User: The target is 7,8-dihydroneopterin aldolase from a Tissierellia bacterium, with this sequence: MTKLLIEDLEVYGYHGVYDFEKTKGQPFVLNCQVKLKDQGDIADDLADTISYVDVLDTLVEGFSQTAYDLVEYAAQEICRQILALDDRIEEVCLRIMKTDPPVEARLSGLGVEVCRSSI

The starting design is a 67-residue minibinder: GVEDLLAILRDNPDYEWHYRVIRRSLERGSMTPEEAVDVIRAMLAAPSPEEAHRAYVSLARRIRRSR

A model of the two together, with the target as the first chain:
């Protein structure tokens, strides 16, 4: 079983229901796991791997192109886009964390994790 | 130079995040000073912070793809 891992990707976004989130934006951290379908042994060939640059671009651009009220919805749409990159992708899990959330609480972040499967 | 543009970015609260990311990219060598100048100029030319961010994302993608 092969997973492509993208850990602690720092992005900036305008998602959220508050006006300041939509106008000022805030920092987010993304964590993404892309699980590949079982394909047995692979060759040392670029055609036998998924481009992590394509996944990175989808994460960054999908997160930046449209501001949503719900980060859950953003995660859902980005997972769908990543699944569409390659038929060999079985499952995508994306965690989106606000690292400086607008809450009166002492925490390191607040967010969601959404998984989508091609099955 | 790049340091003058970085100072402008550092001093703008809307771009504190972008300043840190670009500074780190320069330190790691994943972005050249010339690329950073282009990115910051495009950001400062944008009509809003959100448009500046999209300029950053677009140029960062181009840099990432050129490697």
């Amino acid at each position: 079983m092969t997973k492509l891992l993208i850990e602690d990707l720092e992005v900036y976004g305008y998602h959220g229901v508050y006006d300041f989130e939509k106008t000022k934006g805030q920092p987010f951290v993304l964590n993404c796991q892309v699980k590949l379908k079982d394909q047995g042994d692979i060759a040392d060939d670029l055609a036998d791997t998924i481009s992590y640059v394509d996944v990175l671009d989808t994460l960054v651009e999908g997160f930046s192109q449209t501001a949503y009220d719900l980060v859950e919805y953003a995660a859902q749409e980005i997972c769908r886009q990543i699944l569409a990159l390659d038929d060999r992708i079985e499952e995508v899990c994306l965690r989106i964390m606000k690292t400086d959330p607008p809450v009166e609480a002492r925490l390191s972040g607040l967010g969601v994790e959404v998984c989508r499967s091609s099955i | 130079g790049v340091e003058d543009l970085l100072a402008i970015l550092r001093d703008n609260p809307d771009y504190e995040w972008h300043y840190r990311v670009i500074r780190r990219s320069l330190e790691r060598g994943s972005m050249t000073p010339e690329e950073a100048v282009d990115v910051i100029r495009a950001m400062l030319a944008a009509p809003s912070p959100e448009e500046a961010h999209r300029a950053y994302v677009s140029l960062a993608r181009r840099i990432r793809r050129s490697r």

Where do they meet?

Reply: The site spans the target's strand residues Glu10 to Tyr12, loop residue Tyr14, and a helical stretch from Val53 to Gln65. The binder's second helix faces the strand, while its fourth runs from the tyrosines to the target's acidic Asp54, Asp57 and Glu61. All structures and binding effects described here are computed, not measured.

User: What does R61V do in the first round?

Reply: It is predicted to boost binding. The binder's Arg61, in the fourth helix, forms salt bridges with the target's Asp57 and Glu61. Valine gives these up but still rests against both residues, and the binder's His53 loses a hydrogen bond to the target's Ser64. The contacts don't explain the gain, though a compact side chain may be cheaper to hold in place than a flexible arginine. R61V is carried forward.

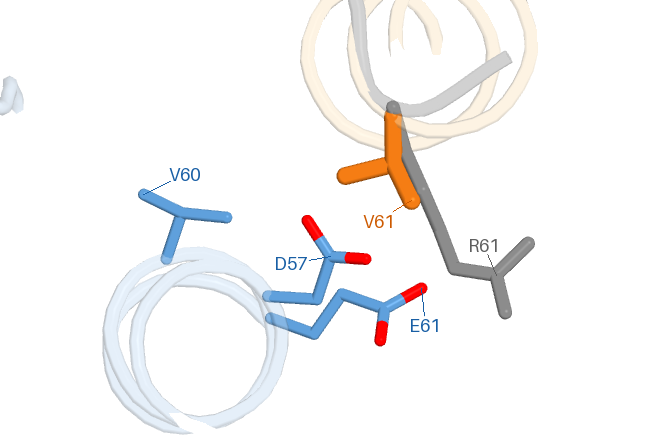
R61V beside the target's Asp57, Val60 and Glu61, with the old side chain gray, the new one orange and target residues blue. Dashes in these pictures mark polar contacts in a single prediction; the description keeps to bonds found in a majority of the models.

User: What about P49V+V61P?

Reply: This pair is predicted to bind far worse, and no reliable complex emerges. In the best design so far, the binder's Pro49 touches the target's Tyr14 and hydrogen-bonds to it through the backbone, while Val61 lies against the target's Asp57 and Glu61. Proline suits the start of a helix but tends to disrupt one further along, so either mutation could be responsible. Neither is kept.

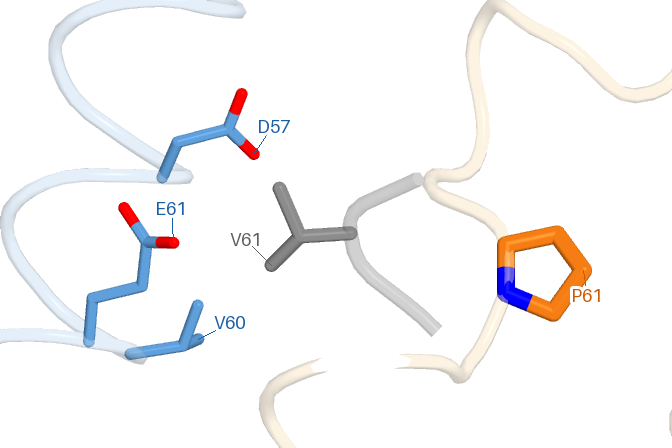
V61P overlaid on the earlier design's pose, with the target's Asp57, Val60 and Glu61.

User: How does H53F fare?

Reply: It is predicted to diminish binding sharply. The binder's His53, in the fourth helix, nestles against the target's Tyr12 and Tyr14 and hydrogen-bonds to the Tyr12 backbone. Phenylalanine is larger and its ring cannot make that bond, which may be why the variant finds no dependable placement. His53 stays.

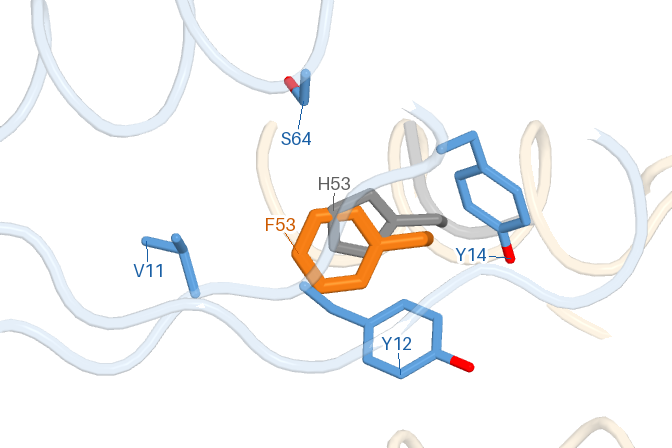
H53F overlaid on the earlier design's pose, near the target's Val11, Tyr12, Tyr14 and Ser64.

User: And P49L+H53F?

Reply: Again the prediction is far worse binding, with no trustworthy arrangement. Both binder positions normally touch the target's Tyr14. Since H53F alone already causes a large drop, this round says little about leucine at 49. The pair is dropped.

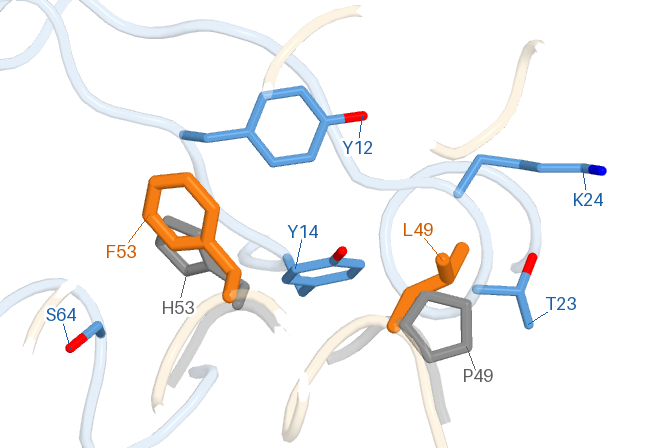
P49L+H53F overlaid on the earlier design's pose, with the target's Tyr12, Tyr14, Thr23, Lys24 and Ser64.

User: What happens with H53I?

Reply: The binder is predicted to bind much worse, and its position becomes uncertain. Isoleucine, like phenylalanine, offers the target's tyrosines a greasy surface but has no polar group for the Tyr12 backbone. That shared gap suggests hydrophobic contact alone is insufficient here, and the mutation is set aside.

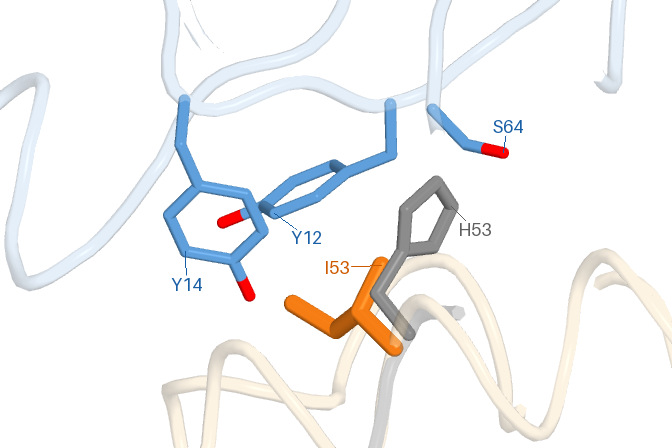
H53I overlaid on the earlier design's pose, beside the target's Tyr12, Tyr14 and Ser64.

User: What does R64K do?

Reply: It is predicted to diminish binding greatly. Late in the fourth helix, the binder's Arg64 leans on the target's Leu56 and forms a salt bridge with Asp57. Lysine keeps the charge, yet yields no convincing complex. Arginine's reach and broad, flat tip probably matter, so it remains.

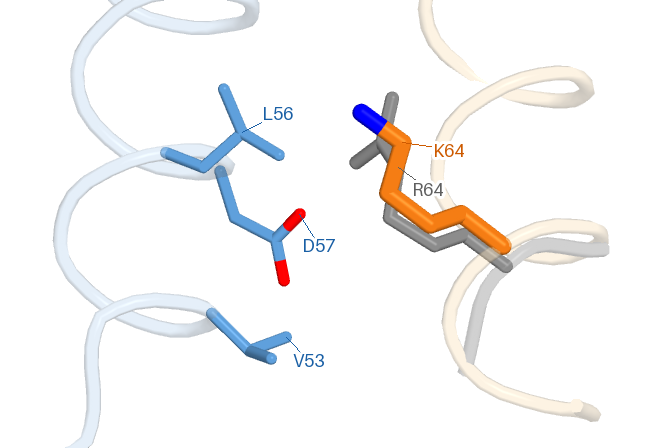
R64K with the target's Val53, Leu56 and Asp57.

User: And R54K?

Reply: Predicted binding is essentially unchanged. In the best design so far, the binder's Arg54 sits against the target's Ser64 and Gln65, and lysine retains only the Gln65 contact. With no salt bridge at stake, another long, polar side chain seems adequate. Lacking an advantage, it is not adopted.

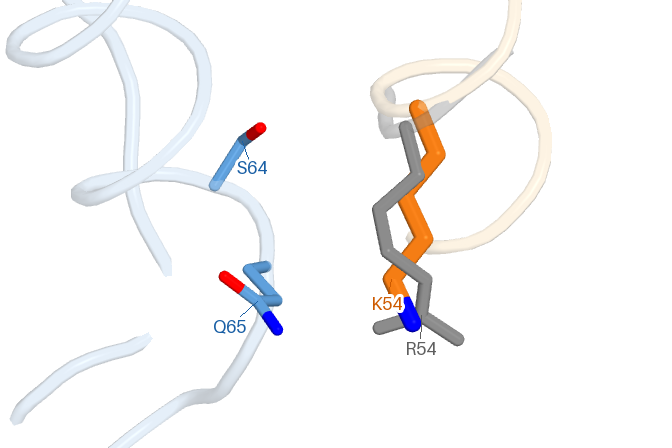
R54K next to the target's Ser64 and Gln65.

User: What comes of E50Q?

Reply: This variant is predicted to bind better. The binder's Glu50, near the start of the fourth helix, lies against the target's Tyr14. Glutamine preserves that contact and adds a hydrogen bond to the backbone of the target's Lys22. Its amide can donate a hydrogen bond where a charged glutamate cannot, a plausible source of the gain. E50Q joins R61V.

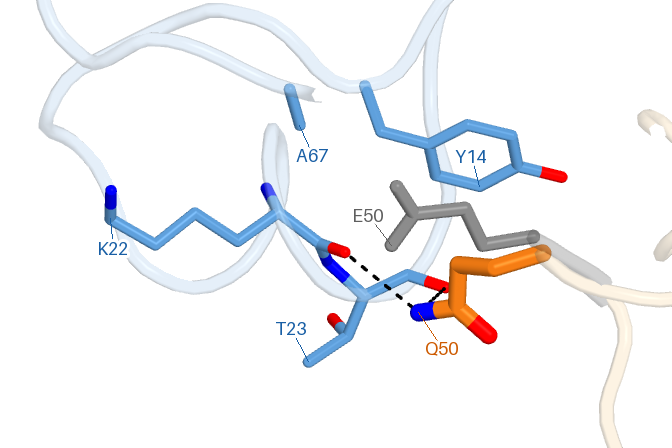
E50Q among the target's Tyr14, Lys22, Thr23 and Ala67.

User: How about V37A+H53N?

Reply: Together they are predicted to boost binding. The binder's position 37, in the third helix, has no lasting contact with the target as valine or alanine. Its Asn53 keeps histidine's hydrogen bond to the target's Tyr12 backbone and its contacts with Tyr12 and Tyr14, consistent with a need for a compact polar group. The binder's Arg54 also gains a hydrogen bond to the target's Gln65 backbone. Neither mutation appears alone, so the credit cannot be divided, and both are carried forward.

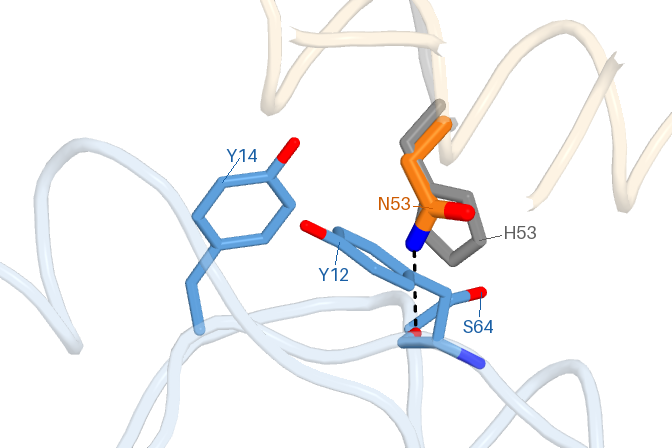
H53N beside the target's Tyr12, Tyr14 and Ser64.

User: What is the result of H18I+Q50L?

Reply: The pair is predicted to bind far worse, without a credible bound structure. The binder's His18, in the second helix, touches the target's Tyr12, and isoleucine replaces its ring with a branched chain. Leucine at 50 cannot make glutamine's hydrogen bond to the target's Lys22 backbone. Either change could hurt, and both are discarded.

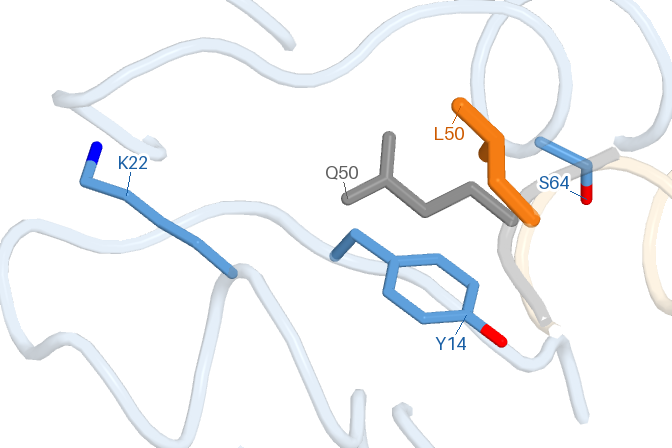
Q50L with the target's Tyr14, Lys22 and Ser64.

User: What does R65F do?

Reply: It is predicted to diminish binding severely. The binder's Arg65, at the far end of the fourth helix, touches the target's Val53 and forms salt bridges with Asp54 and Asp57. Phenylalanine instead meets the target's Leu9 and Leu56 as the binder moves. The binder's Trp17 reaches the target's Pro27, but its Val57 leaves the target's Glu61, and its Val61 leaves both Asp57 and Glu61. The new hydrophobic contacts apparently cannot replace the charged anchor, so Arg65 stays.

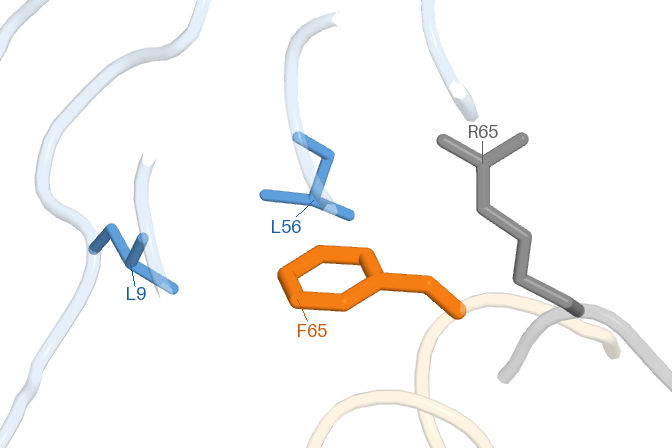
R65F with the target's Leu9 and Leu56, the old binder overlaid on the new pose.

User: And R24K+R65F?

Reply: This combination is also predicted to bind much worse. The binder's Arg24, in the second helix, forms a salt bridge with the target's Glu10, whereas lysine holds no consistent contact. Phe65 meets the target's Leu56, and the binder is again displaced, its Val61 sliding from the target's Asp57 and Glu61 to Leu56 and Val60. R65F is damaging by itself, so the cost of R24K is unclear. Neither is retained.

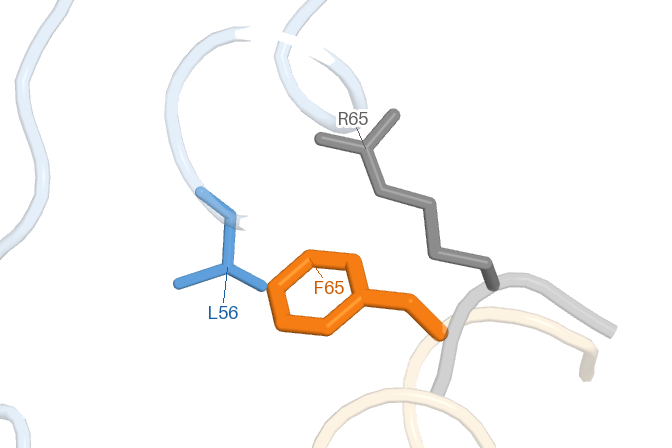
R65F with the target's Leu56, the old binder overlaid on the new pose.

User: How does R54F turn out?

Reply: Much worse binding is predicted. The binder's Arg54 now touches the target's Gln65 and hydrogen-bonds to its backbone. Phenylalanine contacts the target's Glu61, Ser64 and Gln65 but loses that bond. The binder's Val57 and Val61 also part from the target's Glu61, and its Arg64 from Leu56. Given that lysine is tolerated earlier, the rigid ring probably suits this polar patch poorly and disturbs its neighbors. Arg54 is kept.

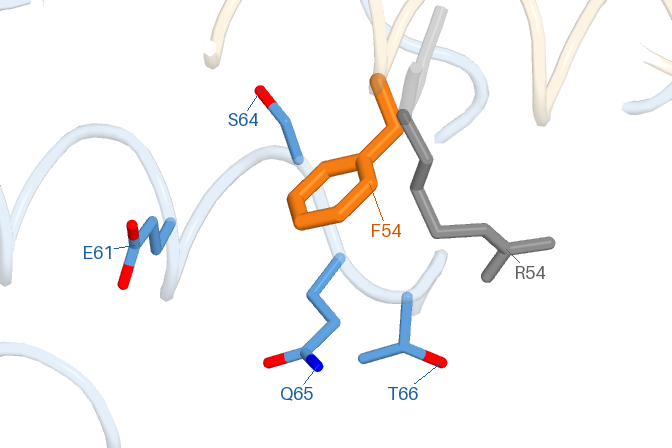
R54F among the target's Glu61, Ser64, Gln65 and Thr66.

User: What about P49I?

Reply: It is predicted to diminish binding. Isoleucine maintains the binder's backbone hydrogen bond and contact with the target's Tyr14, and even reaches the target's Lys24. These contacts don't account for the decline, though proline's rigidity may help shape the start of the fourth helix. Pro49 remains.

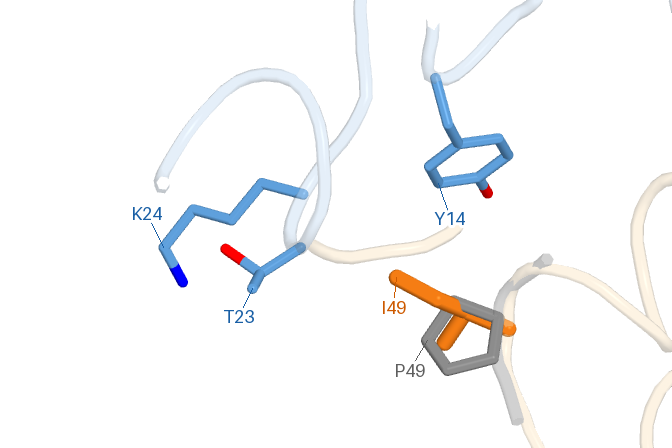
P49I near the target's Tyr14, Thr23 and Lys24.

User: What does M43I change?

Reply: Predicted binding stays about level. The binder's position 43, in the third helix, makes no persistent contact with the target as either residue. Exchanging one hydrophobic side chain for another seems to matter little there, and the mutation is not taken up.

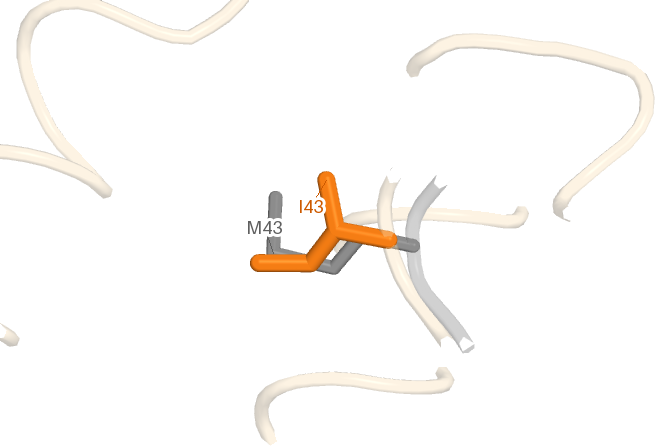
M43I in the binder, with no target residue close enough to be drawn.

User: And H18V?

Reply: The variant is predicted to bind far worse, with no reliable placement on the target. The binder's His18 rests against the target's Tyr12. Valine is shorter, has no ring and is less comfortable in a helix, any of which could weaken that fit. The drop with H18I+Q50L is consistent with this, and His18 stays.

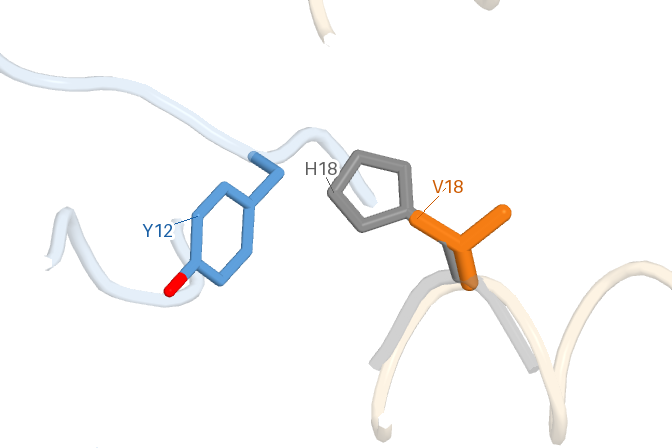
H18V overlaid on the earlier design's pose, beside the target's Tyr12.

User: Which design comes out best overall?

Reply: The one carrying V37A+E50Q+H53N+R61V. It is predicted to bind far better than the starting design, and its interface is modelled with confidence. Its sequence is: GVEDLLAILRDNPDYEWHYRVIRRSLERGSMTPEEAADVIRAMLAAPSPQEANRAYVSLAVRIRRSR

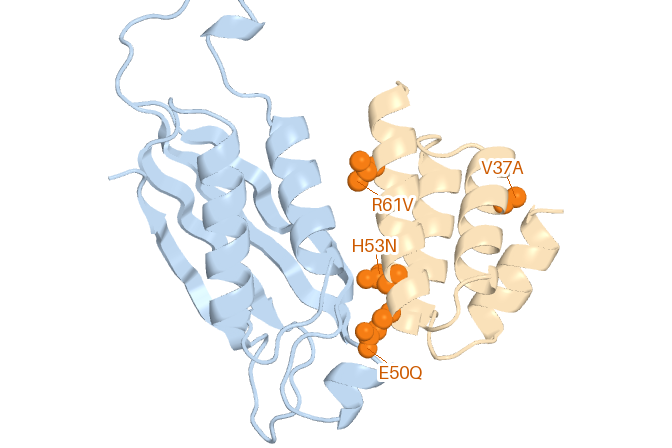
The whole final complex, with the target pale blue, the binder pale orange and side chains that differ from the start as orange spheres.

User: So what does this target want from a binder?

Reply: Around the target's Tyr12 and Tyr14, the predictions favor close contact combined with hydrogen bonds to the backbone. In the binder, that means histidine at 18, proline at 49, glutamine at 50 and a compact polar residue, asparagine or histidine, at 53.

Along the target's helix, they favor a long, polar side chain at binder position 54, valine at 61, and arginines at 64 and 65 facing the target's aspartates. The final model also has the binder's Trp17 against the target's Glu10 to Tyr12, its Val57 against Val60, Glu61 and Ser64, and salt bridges from its Arg24 to Glu10 and its Asp14 to Lys24, though no round tests these individually.

The predictions argue against phenylalanine at binder positions 53, 54 or 65, isoleucine at 49 or 53, valine at 18 and lysine at 64. Proline within the fourth helix is also suspect, although it appears only in a pair. At this site, added hydrophobic contact generally looks like a poor trade for a well-placed hydrogen bond or the salt bridges at the helix's end.